An arginine in a loop of the addiction module toxin RelE, from bacterium SM23_31, offers a partner two kinds of surface: a hydrocarbon stalk and a positively charged tip. It lies at a site that mixes basic and nonpolar side chains, addressed here by a 91-residue minibinder. All structures are models, and every gain, loss or lack of change is a computed estimate rather than a measurement.

Target sequence, possibly one domain of the protein: MPKKQENTSNWTIEYTLSALKELKKLPKDVRRRIYNKIDESLLKNPYAGEPLEGRLEGFYKFRVADYRVIYELKKERIVILILRVAHRKDAYRFPL

Starting binder: SNLIQYPIVLGKDGEPYLIDANGNPIPLSEIMPDALANPEARDLIRKTIRLMEAGKATKEMFEKFAKRADKLGIGEVIFALRLQWVLLYQD

The two are predicted to dock like this:
Amino acid sequence: MPKKQENTSNWTIEYTLSALKELKKLPKDVRRRIYNKIDESLLKNPYAGEPLEGRLEGFYKFRVADYRVIYELKKERIVILILRVAHRKDAYRFPL
Amino acid sequence: SNLIQYPIVLGKDGEPYLIDANGNPIPLSEIMPDALANPEARDLIRKTIRLMEAGKATKEMFEKFAKRADKLGIGEVIFALRLQWVLLYQD
Repeated sequence: MPKKQENTSNWTIEYTLSALKELKKLPKDVRRRIYNKIDESLLKNPYAGEPLEGRLEGFYKFRVADYRVIYELKKERIVILILRVAHRKDAYRFPL
Repeated sequence: SNLIQYPIVLGKDGEPYLIDANGNPIPLSEIMPDALANPEARDLIRKTIRLMEAGKATKEMFEKFAKRADKLGIGEVIFALRLQWVLLYQD
């Protein structure tokens, strides 16, 4: 009988409105996979993503298949803040 | 407000827009009217986005452009664009 793996840190995950809207646009199975991978990987190790350099210090890139997640660690609140989620090389469009 | 949460794109008019959480385009000149009155600031933003879309942006380009952007009062924009580059374009 498999046992549920407990969260061993006191970190919590929060999502920006933009990240939630970006996730909502994805197919349900992809969205679920991304949520699960974030919970599974980042709660165990908030530093699992690739750290960004220089002026972007404090931000991280985390990959789930062809999707990328940008997140920030809010250390004072012990929060993993999911800022953006997008398919790799996705282009934004808007009408004139 | 926090520009890093939102896409910044060029419209067909060649001007920069922020796309808000509801998908509405907002001219960047309405968000930063004083800084965007300067054509050098507008030009740097357009150049940055075009280089990103062409696959020609690099970490070194962003470092150089960030210093220039700070002097033009648009450092926040180039910061947000670099994060957008990481999200969408950087391998």

The arginine is the target's R55, met by binder residues A66, D70 and F79. The binder's fourth helix runs across neighboring target strands, while its N-terminal portion reaches the target's T16, S18 and C-terminal tail. Mutations always refer to the binder, and each mutant is made from and compared with the best design so far.

## Loop position 90

Q90->P gives a predicted loss. The glutamine, just past the fourth helix, has a backbone hydrogen bond with target R68, whereas proline only grazes R68 and K89. Binder V86 also loses its bond to R68, and binder D91 trades a salt bridge with target R88 for one with K61 while approaching the like-charged E50. Proline's restricted backbone may unsettle this whole stretch.

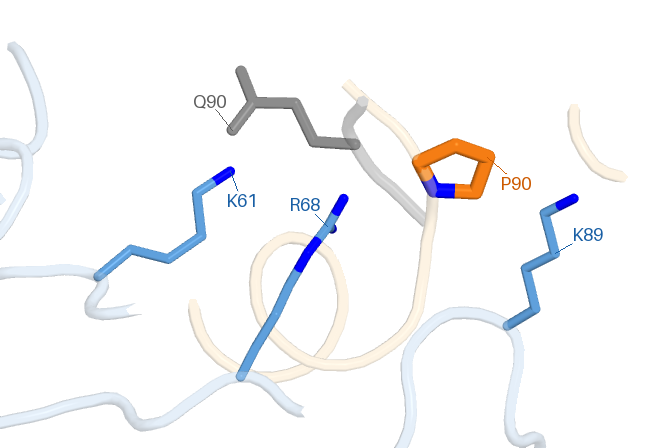
Q90->P beside target K61, R68 and K89, with the old side chain gray, the new one orange and target residues blue. Throughout, dashed lines are the polar contacts of just the one model drawn; the text follows the consensus of the predictions, so the two can differ.

## Helix position 89

Y89->V is strongly disfavored by the calculation, which finds no reliable placement for the binder. The tyrosine, in the fourth helix, merely brushes target R68, so its interface contacts do not explain the result. It may support the binder's own fold.

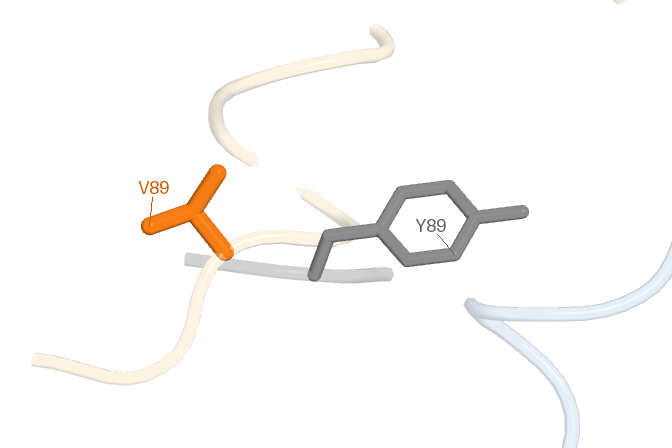
Y89->V, with no target residue near enough to be drawn.

## Positions 7 and 88

With P7->Q + L88->E, predicted affinity is far lower, and the binding arrangement becomes uncertain. Both original side chains, one in a loop and one in the fourth helix, rest against target Y92. L88 also touches target D90 and pairs its backbone with K89. Polar replacements may suit the aromatic ring poorly, and glutamate could repel D90, but the two effects cannot be separated.

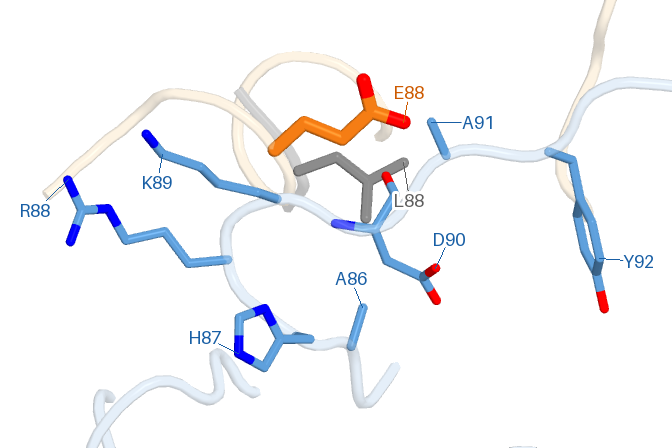
L88->E with target residues A86 through Y92.

## Loop position 4

I4->Y brings a predicted gain and is carried forward. Tyrosine keeps the isoleucine's packing against target F59 and L83 and adds a hydrogen bond to target E72. Binder Q5 now touches that same leucine, although binder D91 loses its salt bridge with R88. A ring with a polar tip plausibly suits a nonpolar patch with an acid at its edge.

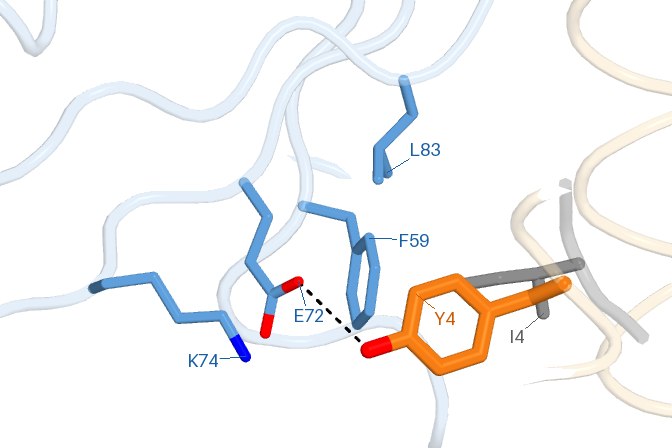
I4->Y among target F59, E72, K74 and L83.

## Loop position 6

Y6->M is predicted to be harmful. Either side chain makes only glancing contact with target S18 and R84, so the contacts leave the loss unexplained. The ring may help shape the binder's N-terminal loop.

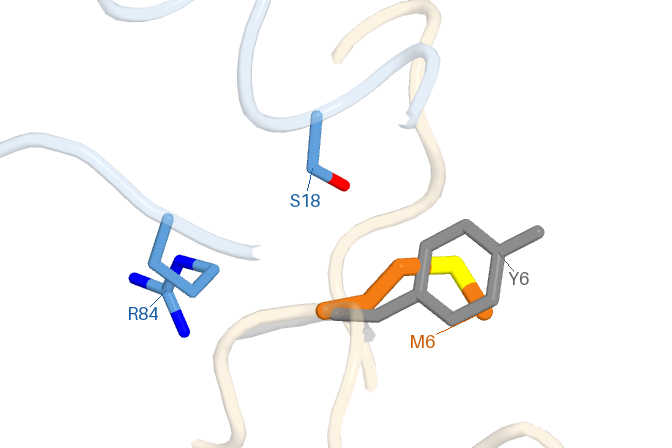
Y6->M near target S18 and R84.

## Positions 79 and 84

The calculation favors F79->D + Q84->E, and both mutations stay. In the fourth helix, F79 lies against target R55, L56 and F59; aspartate gives up the latter two but forms a salt bridge with R55. Q84 scarcely reaches target R84 and Y92, whereas glutamate pairs with R84. Matching acids to arginines probably accounts for the gain, though neither mutation can be credited alone. It comes even as binder Y4 loses its contacts with target E72 and L83.

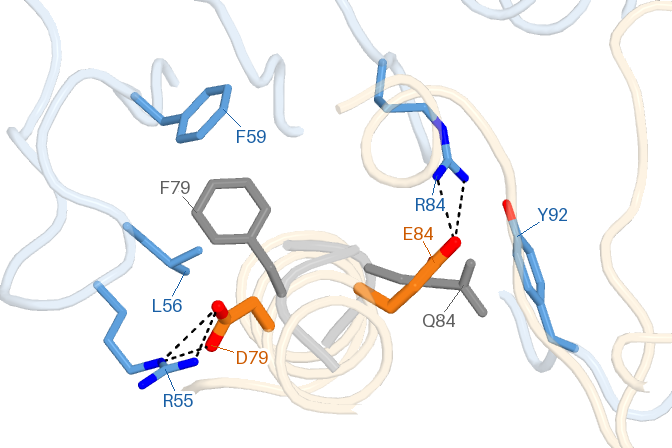
F79->D + Q84->E with target R55, L56, F59, R84 and Y92.

## Positions 5, 38, 70 and 82

Q5->K + N38->S + D70->E + R82->Y produces a large predicted loss. On the binder, K5 keeps the loop's contacts with target T16 and S18 and adds target L83, while position 38 has no lasting target contact in either form. E70 preserves the salt bridge with R55, and Y82, like the arginine before it, lies against target L56. Binder A66 and L83 lose their packing on R55 and L56, respectively.

These modest changes identify no culprit. Lysine may be unwelcome near a basic surface, but that is only an inference.

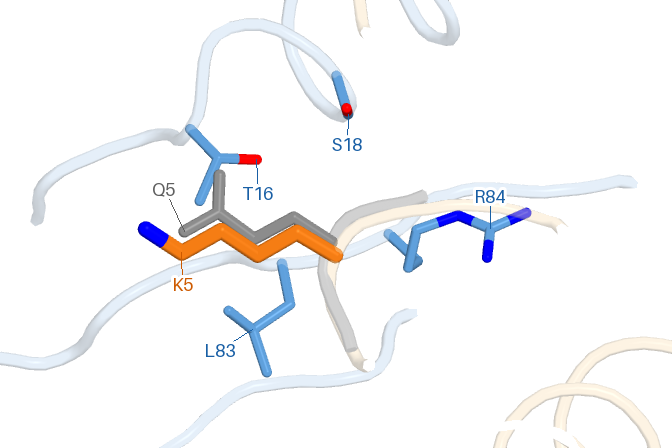
Q5->K near target T16, S18, L83 and R84.

## Helix position 88

L88->I is predicted to be harmless but no real help, so leucine stays. Leucine leans on target Y92, while isoleucine lies against target K89, D90 and A91 and makes a backbone hydrogen bond with K89. This stretch of the target seems to accept either nonpolar shape.

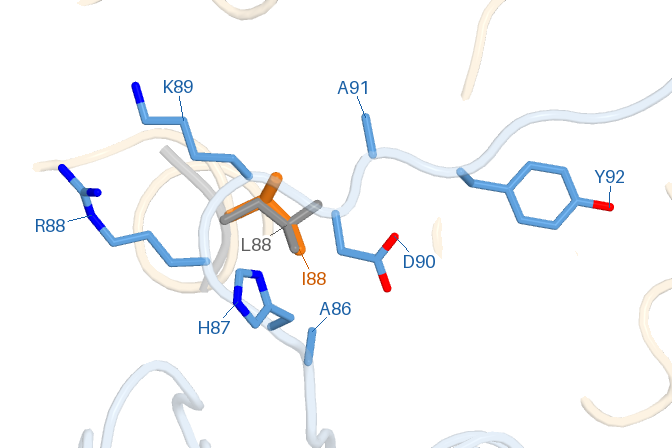
L88->I alongside target residues A86 through Y92.

## Helix position 86

V86->A leaves predicted affinity about the same and is not adopted here. Valine packs against target L52 and K61, with a backbone hydrogen bond to R68. Alanine still reaches L52 and has a backbone bond with K61 instead, while binder Q90 loses its bond to R68. The valine's extra bulk appears dispensable.

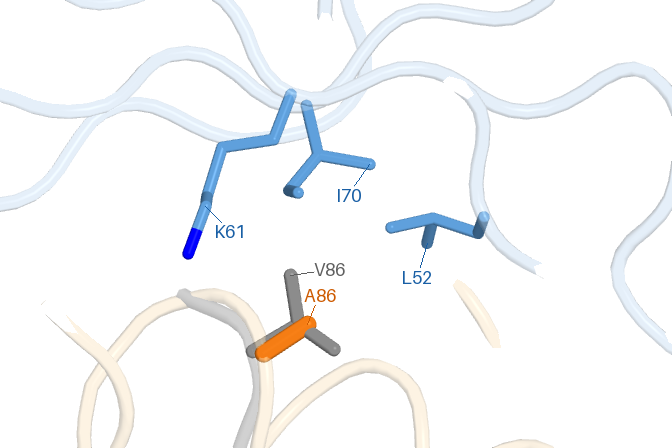
V86->A beside target L52, K61 and I70.

## Positions 7 and 79

P7->K + D79->L is disfavored by the calculation. The proline packs against target R84 in the best design so far, and lysine puts a like charge beside that arginine. Leucine at 79 touches target R55 and L56 but cannot keep the salt bridge. Either electrostatic change could explain the loss, which occurs even though binder Y4 recovers its contacts with target E72 and L83.

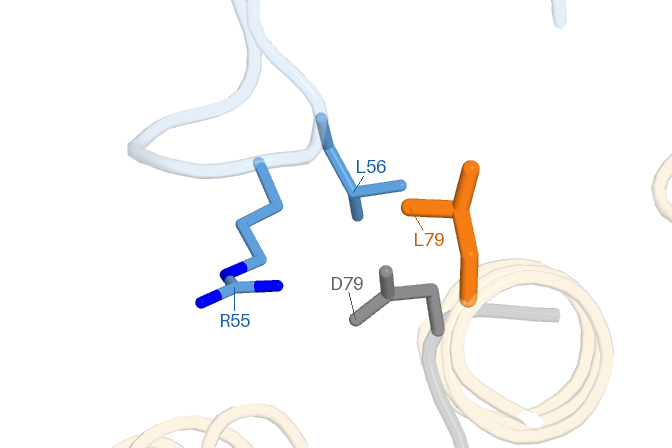
D79->L next to target R55 and L56.

## Positions 5, 70, 86 and 90

Predicted affinity is higher with Q5->E + D70->E + V86->A + Q90->Y, and this mutant becomes the best design so far. Binder E5 keeps the contact with target T16 and the backbone hydrogen bond with S18. E70, in the third helix, retains the salt bridge with R55 and now packs against it too. Binder A86 still touches target L52, and both it and Y90 have backbone bonds with K61 in place of the earlier ones with R68. Elsewhere, binder I19 gains contact with target Y92, and binder K59 and R82 with E53.

Added negative charge and a longer reach toward R55 are plausible benefits, but no single mutation earns the credit. V86->A was neutral alone, and D70->E also appeared in a strongly disfavored mutant.

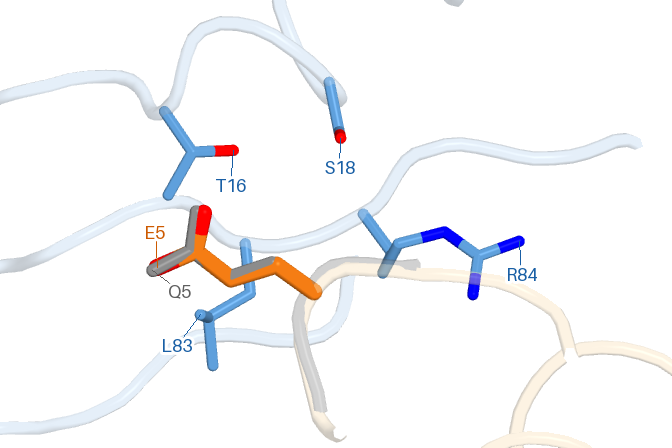
Q5->E near target T16, S18, L83 and R84.

## Helix position 87

A large predicted loss follows L87->D, with no dependable model of the complex. The leucine nestles among target R68, I70, R84 and A86. Despite the nearby arginines, this spot seems to need nonpolar bulk: aspartate is shorter, and burying its charge would be costly.

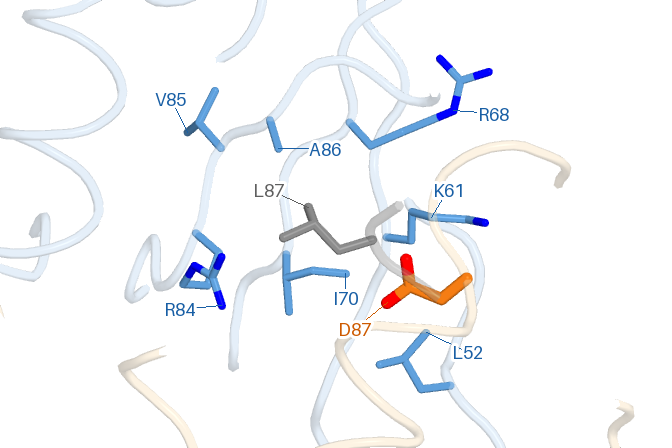
L87->D laid onto the earlier design's pose, among target L52, K61, R68, I70, R84, V85 and A86.

## Glutamine at position 70

E70->Q is predicted to be very harmful. Glutamine has nearly the same shape and still packs against target R55, but the salt bridge is gone, which points to charge as the valuable feature. Farther away, binder P7, V9 and I19 all lose contact with target Y92.

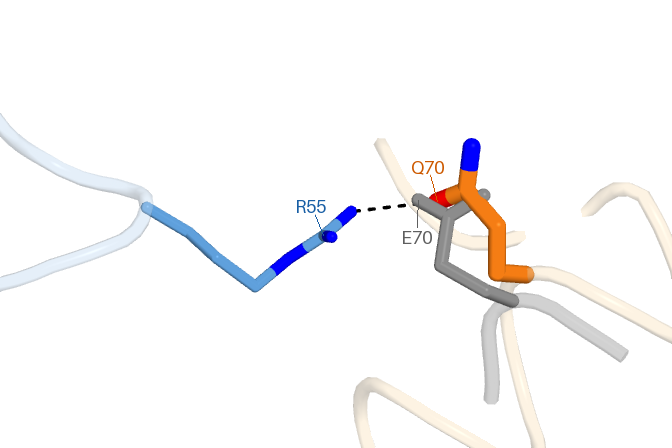
E70->Q beside target R55.

## Glutamate at position 6

Y6->E lowers predicted affinity sharply. Like tyrosine, glutamate hardly touches target S18 and R84, but binder P7 loses its packing on R84, and V9 and I19 lose theirs on Y92. Together with the milder loss for methionine, this suggests that the ring helps position its neighbors, a job a charged side chain does especially poorly.

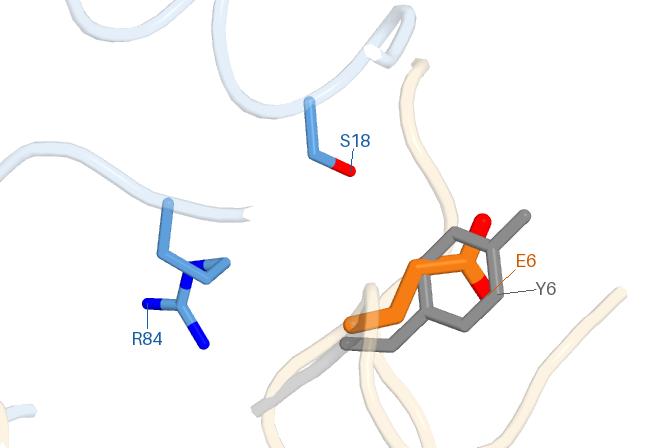
Y6->E near target S18 and R84.

## Positions 82 and 86

The calculation strongly disfavors R82->H + A86->K. In the fourth helix, histidine keeps the arginine's contact with target L56 but loses E53. Lysine retains the alanine's contacts with target L52 and K61, yet the binder shifts: Y4 leaves target L56, and P7 and V9 leave Y92. A long, positive side chain may fit badly beside K61 where valine and alanine are tolerated, though the histidine could equally be responsible.

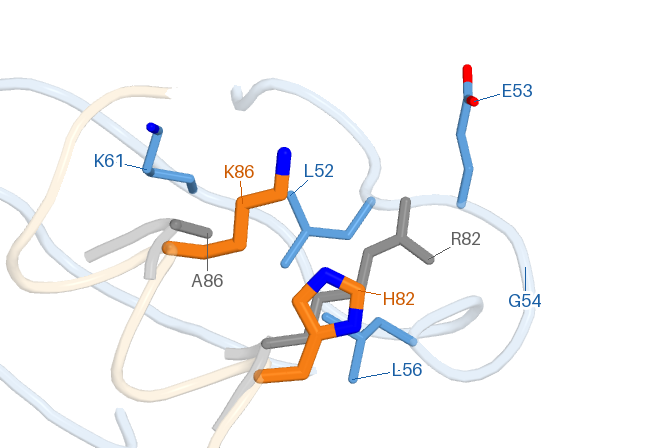
R82->H + A86->K with target L52, E53, G54, L56 and K61.

## Histidine at position 70

E70->H results in a predicted loss. Histidine only skims target R55, giving up both the packing and the salt bridge, and binder V9 and I19 lose contact with target Y92. This again suggests a preference for an acid, although the contacts do not explain why histidine costs less than glutamine.

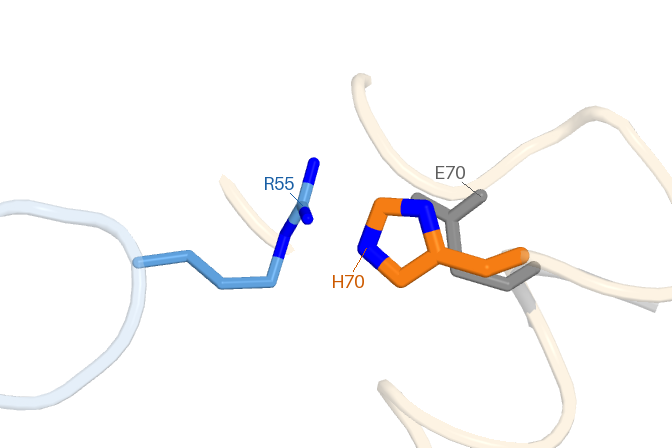
E70->H beside target R55.

## What the predictions favor

The best design overall carries I4->Y + Q5->E + D70->E + F79->D + Q84->E + V86->A + Q90->Y. Its interface is modelled with confidence, and its predicted affinity is far higher than that of the starting binder.

Final binder: SNLYEYPIVLGKDGEPYLIDANGNPIPLSEIMPDALANPEARDLIRKTIRLMEAGKATKEMFEKFAKRAEKLGIGEVIDALRLEWALLYYD

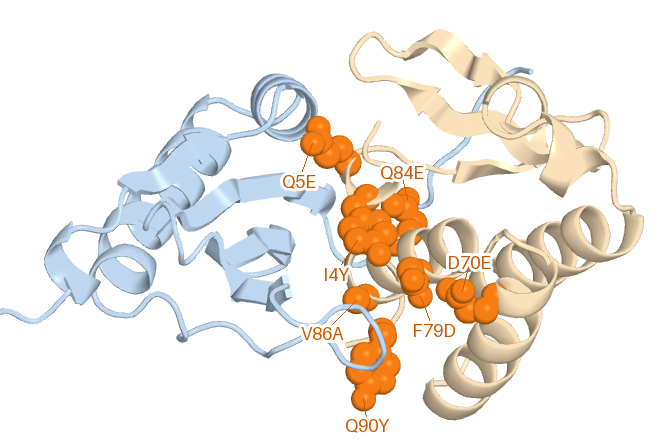
The final complex, with the target pale blue, the binder pale orange and side chains that differ from the start as orange spheres.

The predictions favor a binder that meets this target's arginines with acids around a nonpolar center. Binder positions 70 and 79 pair with target R55, and position 84 with target R84. The evidence for an acid is clearest at 70, since those at 79 and 84 are tested only alongside other mutations.

At the center, the models favor leucine at binder position 87, flanked by binder L83 against target F59 and I70. Alanine or valine serves at 86, and leucine or isoleucine at 88. Tyrosine is preferred to isoleucine at 4, beside target F59, and the tyrosines at 6 and 89 are worth keeping despite their slight contact with the target.

The calculations argue against an acid at 87 or 6, glutamine or histidine at 70, and proline at 90. Lysine at 5, 7 or 86 and replacements for binder P7 or R82 also call for caution, although each appears only within a disfavored combination.